# A helical minibinder against a head decoration protein

Our target is a head decoration protein of bacterial origin, possibly a single domain of it: MTARGFRSSGEYTPDNLFAGEFPSVQRMETIVGGKYKRGTVLGKITESGSYKICEKTDTDGSEKPVAILAEDIDAKLTEVKAAVYHAGEFNFNALIYGKSFDEDSIREAFQSSCAIFLRKNQEA

Our starting binder has 67 residues: SNESAAERARRERAEEERYRREAMQTYRNAIEYFTKELEQGESPDPEETREPIRVAKENLRKAEAQQ

In silico complex, binder last:
Amino acid sequence: MTARGFRSSGEYTPDNLFAGEFPSVQRMETIVGGKYKRGTVLGKITESGSYKICEKTDTDGSEKPVAILAEDIDAKLTEVKAAVYHAGEFNFNALIYGKSFDEDSIREAFQSSCAIFLRKNQEA
Amino acid sequence: SNESAAERARRERAEEERYRREAMQTYRNAIEYFTKELEQGESPDPEETREPIRVAKENLRKAEAQQ
């Protein structure tokens, strides 16, 4: 069992997912379509309301980035309920997004329709 | 649970309204937060801080129009 922010820092590599003090909003959502790590950029499938990795080339609504996965999950074979950030201030360099996006296109896509704000934490 | 289709639809609509209201409050909070950062001279890149303010204002307007 892996701690989700309450274990000693020695057990997890700091991913620096948060970029500042703006409060995050987290809800449980249904995840489908793959095995994903914390920090994966998600889109919502309009018809089902389920979330999967955001790919620019999809046409089912999930091509729009709207959320960030809060915990590692494996939804390859069956859907899984997991914590998902719907709002907050996040370190862009910690995000994991689909290969259909590059840095410029994912930042542009995030500017509409959600309360996720991206910053760059460049500390060594 | 023996929830009817009509009862489920009402619950889902109520849930969507709640989430829209929460998003609107989050946009207001973000406008305040990032505006304060600019006004206090704490933004390392002011243009990067102005962008979320503009986006939050636009998304707030859109959400308000849906009420």

Let's look at the site. The binder's first helix lays Thr26, Asn29, Ala30 and Tyr33 against target Phe22. Ala30 also meets target Phe117, as do Phe34 and, from the second helix, Pro52 and Ala56. Around this aromatic centre, binder Glu22 and Glu37 form salt bridges with target Arg27 and Arg119, respectively.

Every structure and effect I describe is computed by a model rather than measured. We compare each variant with the best design so far, which I call the reference.

## Around the target's two phenylalanines

We begin with Y19R/T26F/P52L/V55M, which is predicted to weaken binding greatly. In the reference, binder Tyr19 rests on target Arg27, Thr26 on Phe22 and Ala115, Pro52 on Phe117, and Val55 on Gln111. The variant cannot be placed reliably on the target, and we cannot blame any one change.

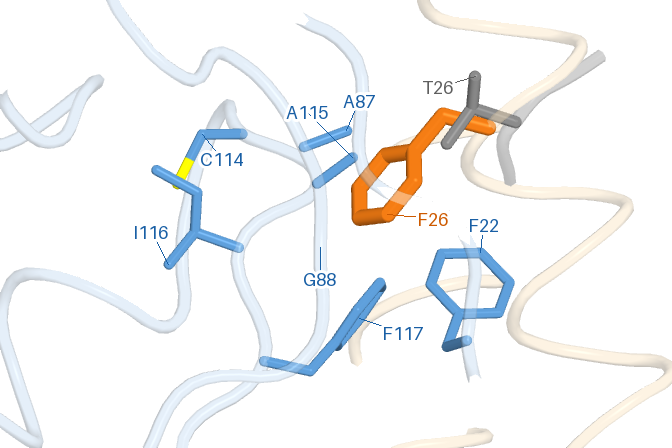
T26F is overlaid on the reference pose near target Phe22, Ala115 and Phe117, with the old side chain gray, the new one orange and target residues blue. Each close-up shows one of several predicted models, with close polar atoms joined by dashes; a bond that most other predictions lack is treated as absent in the text.

Versus the reference, A56T is expected to bind far worse. The alanine sits against target Phe117, while threonine yields no trustworthy complex. Perhaps a side chain that branches so near the backbone fits poorly beside that ring.

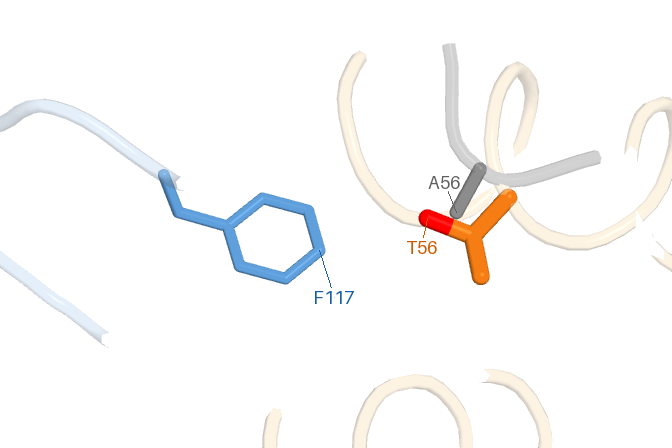
A56T is shown beside target Phe117.

The binder bearing Y27W/A30Y/E51H/N59L falls far short of the reference in prediction, with no dependable pose. It enlarges side chains facing target Cys114, Ala115 and both phenylalanines, and replaces those that hydrogen-bond to target Gln111 and the nearby backbone. Crowding or lost polar contacts could each be responsible.

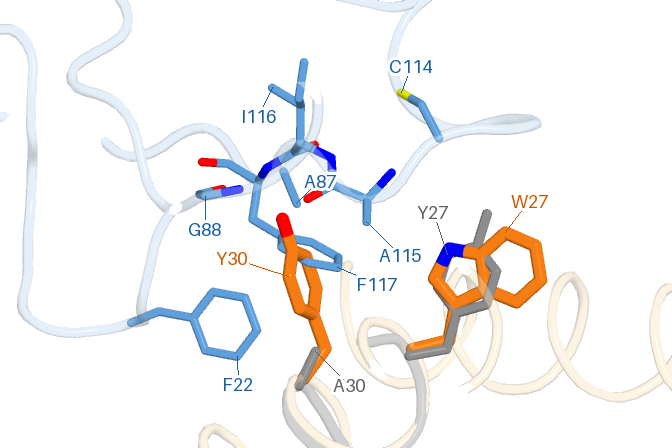
Y27W/A30Y is overlaid on the reference pose near target Phe22, Cys114, Ala115 and Phe117.

The F34Y/V55I variant is probably a much weaker binder, according to the model. Binder Phe34, lying against target Glu89, Phe117 and Arg119, gains a hydroxyl, and the side chain facing target Gln111 gains a carbon. With the binding mode uncertain, contacts cannot explain why such small additions cost so much.

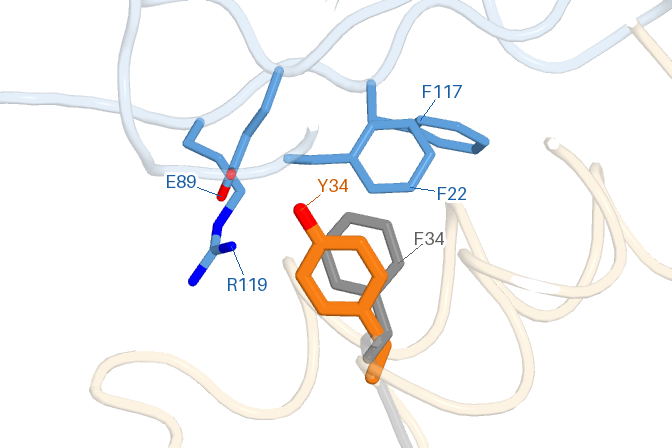
F34Y is overlaid on the reference pose near target Glu89, Phe117 and Arg119.

In our computational screen, Y33G is predicted to weaken binding sharply. This tyrosine covers target Glu21, Phe22 and Glu89, hydrogen-bonding to the backbone of the first two and to Glu89. Glycine removes the whole side chain and tends to loosen helices, which may be why no convincing complex emerges.

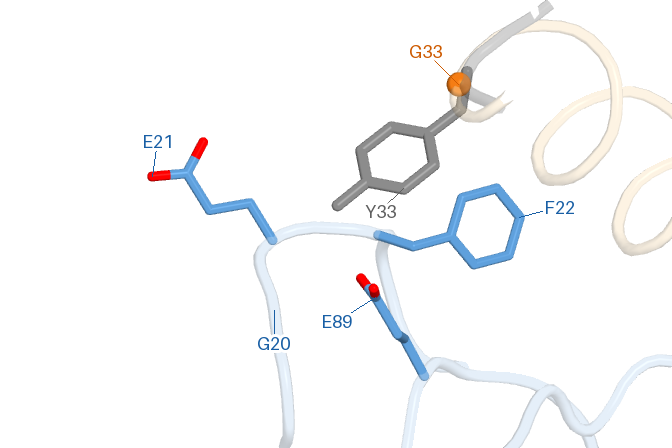
Y33G is overlaid on the reference pose near target Glu21, Phe22 and Glu89.

Versus the reference, N29E binds worse in the model. Both side chains touch target Phe22, so the contacts alone don't explain it. A negative charge may be unwelcome beside that ring and its acidic neighbour, Glu21.

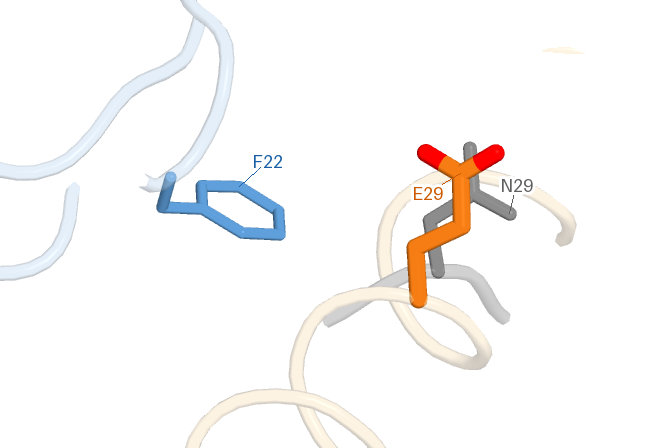
N29E is shown beside target Phe22.

The binder bearing P52L alone is predicted to outperform the reference. Leucine keeps proline's contact with target Phe117 and also reaches Arg119. Binder Glu48 gains a salt bridge to that arginine and a hydrogen bond to the target's Lys120 backbone, although binder Asn59 loses its bond to the Cys114 backbone. The longer hydrophobic side chain plausibly fills this surface better, and we carry P52L forward.

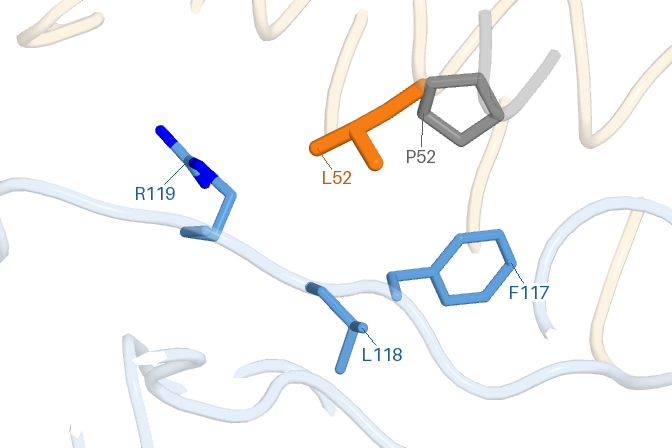
P52L is shown with target Phe117, Leu118 and Arg119.

## The face of the first helix

Against this new reference, F34Y/E39A is predicted to be much the weaker binder. Where Phe34 touches target Glu89 and Phe117, Tyr34 retains only Phe117, and binder Tyr33 also loses hold of Glu89. Position 39 makes no lasting contact either way. Disruption around Glu89 is a possible cause, but the two changes aren't separated.

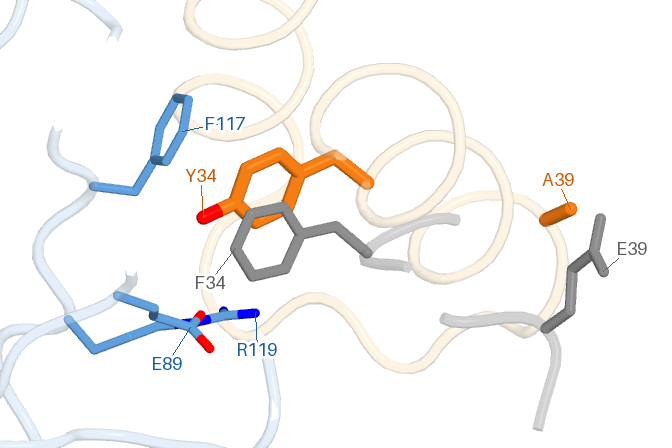
F34Y/E39A is shown with target Glu89, Phe117 and Arg119.

Our screen predicts that Y19R/Q25K/T26F/F34Y weakens binding severely, leaving the pose unresolved. Binder Gln25 has no regular partner to lose. I would suspect the positive charge introduced beside target Arg27, or the large ring replacing threonine against target Phe22 and Ala115.

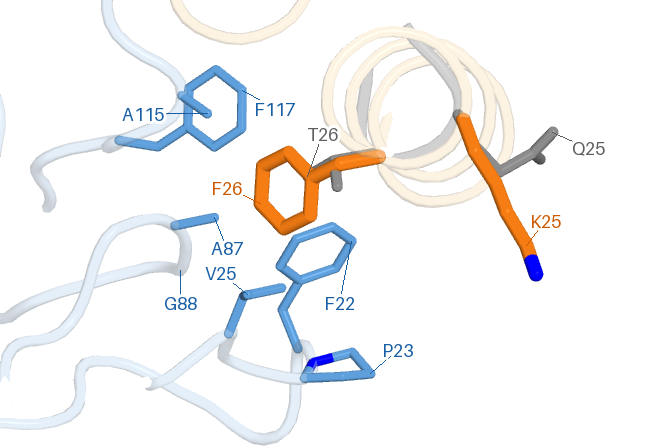
Q25K/T26F is shown with target Phe22, Pro23, Val25, Ala115 and Phe117.

Versus the reference, E22H is computed to bind far worse. The binder's glutamate pairs with target Arg27, and a mostly neutral histidine cannot replace that charge. The model finds no reliable placement, suggesting that this salt bridge helps anchor the helix.

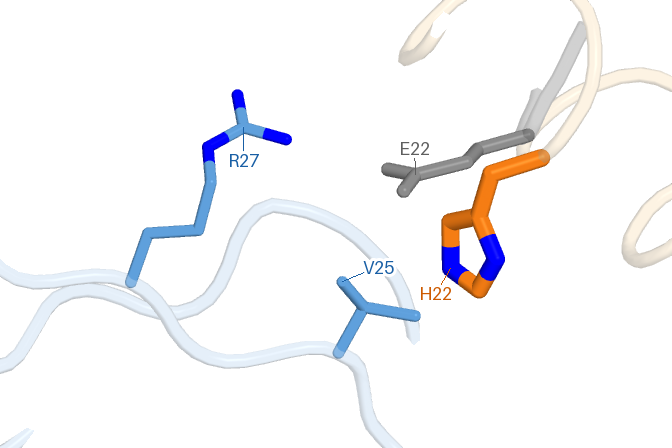
E22H is overlaid on the reference pose near target Val25 and Arg27.

The binder bearing A6E/Y19R/N29Q/F34Y badly underperforms the reference in prediction. Ala6 has no stable contact, but the other changes alter residues resting on target Arg27, Phe22, Glu89 and Phe117. Without a credible complex, the cause stays open.

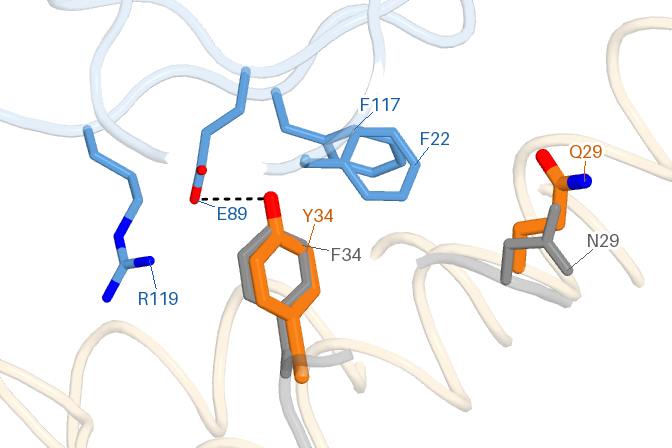
N29Q/F34Y is shown with target Phe22, Glu89, Phe117 and Arg119.

The A30I variant is probably a far weaker binder, the model tells us. Alanine nestles against both target Phe22 and Phe117. Isoleucine touches Phe22 and Ala115 instead, and the binder adopts a different pose. I infer that the helix approaches too closely here for a bulky side chain.

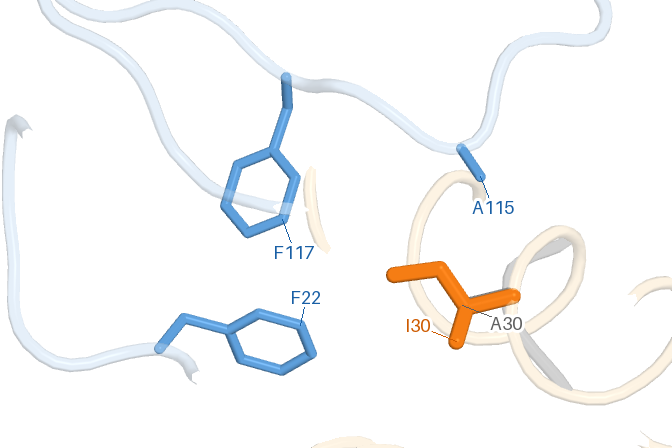
A30I is shown near target Phe22, Ala115 and Phe117, with the old binder overlaid on the new pose.

T26F/F34Y is predicted to weaken binding greatly. These positions face target Phe22 and Ala115, and Glu89 and Phe117, respectively. As with every variant containing Phe26, no clear pose emerges. That suggests limited room at position 26, though T26F is never tested alone.

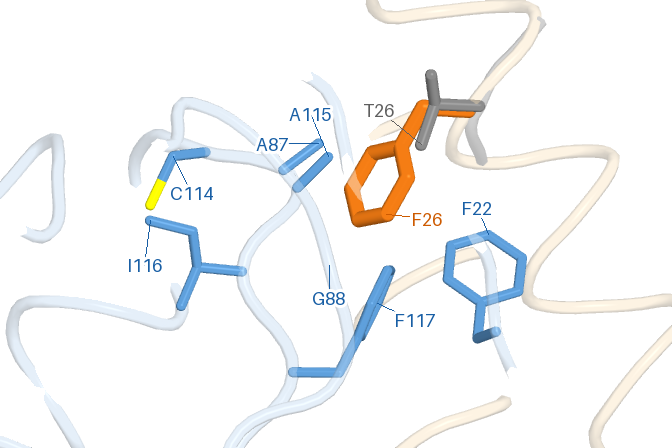
T26F is overlaid on the reference pose near target Phe22, Ala87, Ala115 and Phe117.

Versus the reference, N2S/E12L/F34Y/A63L is expected to bind better. Glu12 has no consistent partner, whereas Leu12 settles against target Ser48 and Gly49. Nearby, binder Glu15 gains a salt bridge to target Lys44, and Tyr19 reaches target His86, although binder Arg18 approaches the like charge of target Arg27.

At the centre, Tyr34 keeps the ring's packing and hydrogen-bonds to target Glu89, while binder Tyr33 loses its bonds to Glu89 and the Glu21 backbone. Ser2 and Leu63 don't engage the target. The longer footprint may explain why this combination gains where others containing F34Y lose. All four changes enter the reference.

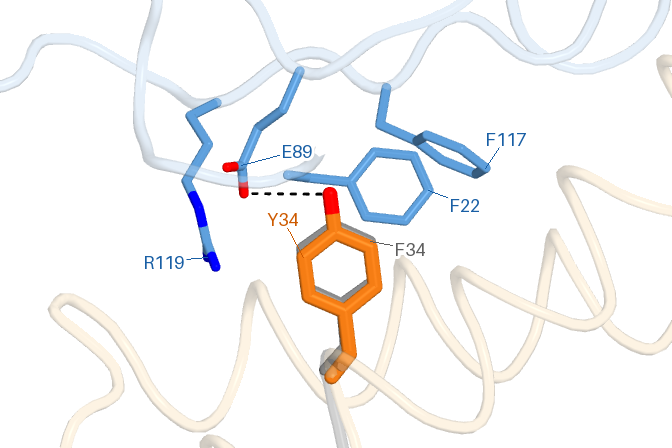
F34Y is shown with target Phe22, Glu89, Phe117 and Arg119.

## The flanks and the second helix

The binder bearing L12Y is predicted to fall well below this reference. Tyrosine fails to keep leucine's contact with target Ser48 and Gly49. Binder Glu15 loses target Lys44, and Tyr19 trades target His86 for Arg27. This single change suggests that leucine's fit supports the whole flank.

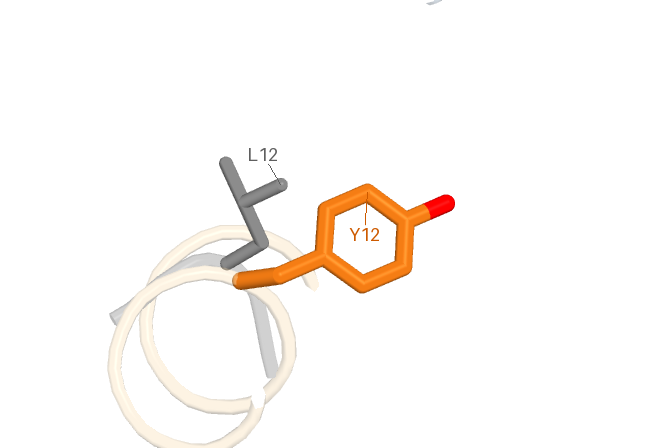
L12Y is shown with the old binder overlaid on the new pose and no target residue close enough to draw.

By our predictions, Y33E/E48I is probably a much weaker binder, and its placement is uncertain. It removes the ring that lies on target Phe22, along with the hydroxyl bonded to that residue's backbone. It also removes the carboxylate holding target Arg119 and the Lys120 backbone. Either loss could matter.

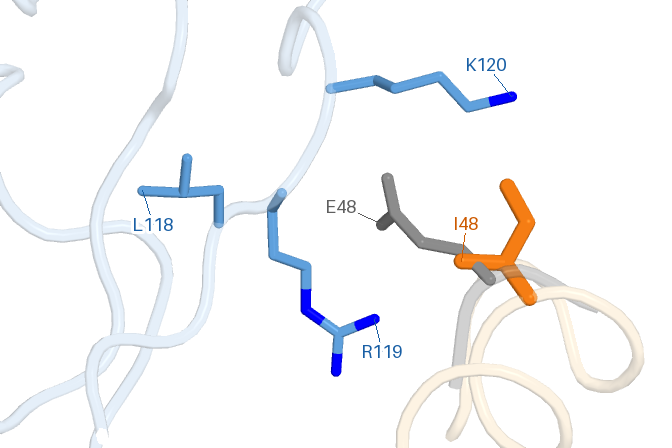
E48I is overlaid on the reference pose near target Leu118, Arg119 and Lys120.

In our screen, S2N/L12E/Y34F/L52P, which restores four starting residues, is predicted to weaken binding sharply. Phe34 and Pro52 still touch target Phe117, but the pose shifts. Position 34 loses its hydrogen bond to target Glu89, and the contacts with target Lys44, Ser48, Gly49 and His86 disappear. Together, those interactions appear valuable.

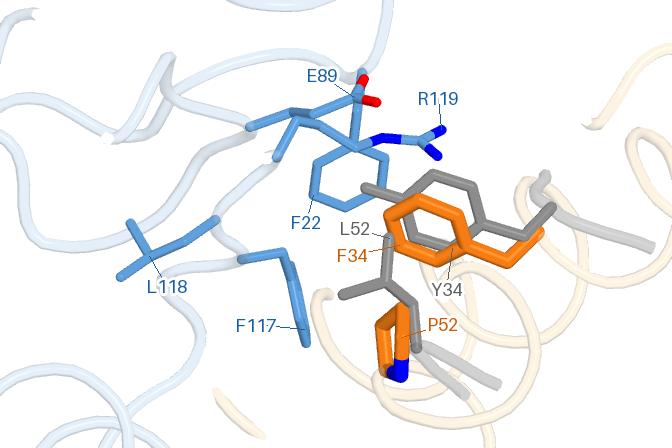
Y34F/L52P is shown with target Phe22, Glu89, Phe117 and Arg119.

Versus the reference, P46V/A56S binds better in the model. Position 46 has no persistent contact before or after, and Ser56, like the alanine, only grazes target Phe117. Binder Thr26 now reaches that ring, so a subtle adjustment of the helices may be involved, but the changed residues' own contacts don't explain the gain. We keep both changes.

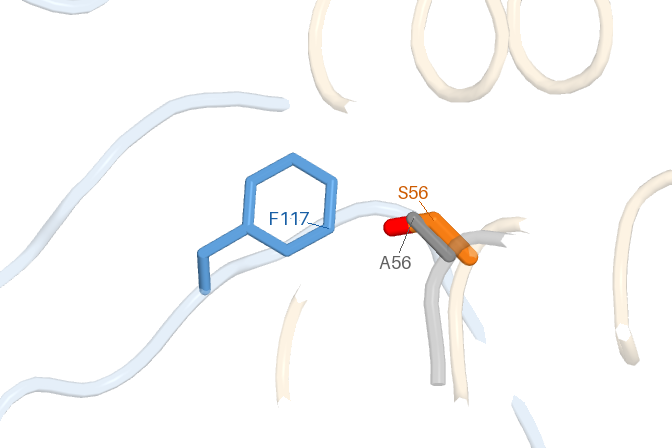
A56S is shown beside target Phe117.

The binder bearing Y19R is predicted to underperform the updated reference. Tyr19 lies against target Arg27 and His86 and hydrogen-bonds to Glu29. Arginine makes hydrogen bonds to target Tyr51 and His86, but brings its positive charge close to Arg27 and Lys44. Binder Glu48 also loses its bond to the target's Lys120 backbone. Repulsion plausibly outweighs the new bonds, and tyrosine stays.

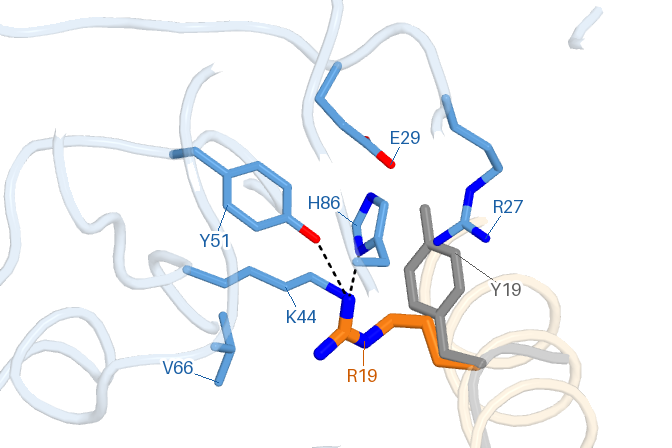
Y19R is shown with target Arg27, Glu29, Lys44, Tyr51 and His86.

## What this surface asks of a binder

Our best design carries N2S/E12L/F34Y/P46V/P52L/A56S/A63L. Its interface is modelled with confidence, and it is predicted to bind far better than the start.

Here is its sequence: SSESAAERARRLRAEEERYRREAMQTYRNAIEYYTKELEQGESPDVEETRELIRVSKENLRKLEAQQ

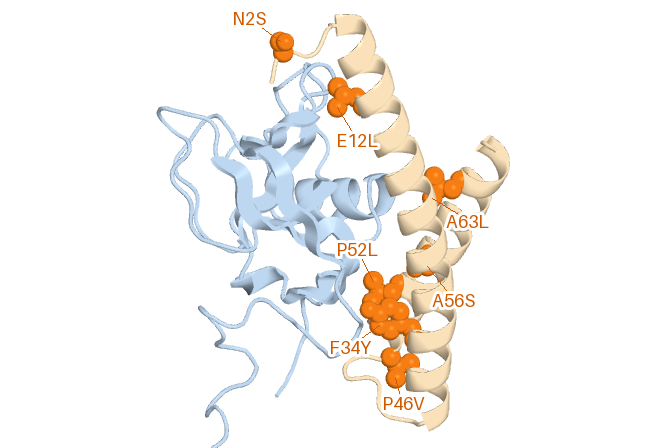
The whole final complex shows the target in pale blue and the binder in pale orange, with side chains that differ from the start as orange spheres.

So what do the predictions favor? Over target Phe22 and Phe117, they favor compact residues where the helices come close: alanine at binder position 30, probably threonine at 26, and alanine or serine at 56. Larger side chains surround these, notably tyrosine at 33 and leucine at 52. Tyrosine at 34 can bond to target Glu89, but appears in a gain only together with Ser2, Leu12 and Leu63.

On the flanks, they favor leucine at 12 against target Ser48 and Gly49, and tyrosine at 19 and glutamate at 22 against target Arg27. Glutamates at 15, 37 and 48 also pair with the target's basic residues, though none is tested alone.

Finally, the predictions argue against added bulk at binder position 30 and probably 26, threonine at 56, tyrosine at 12, a positive charge at 19 and a negative one at 29. They also argue strongly against giving up the side chain of Tyr33 or the charge of Glu22.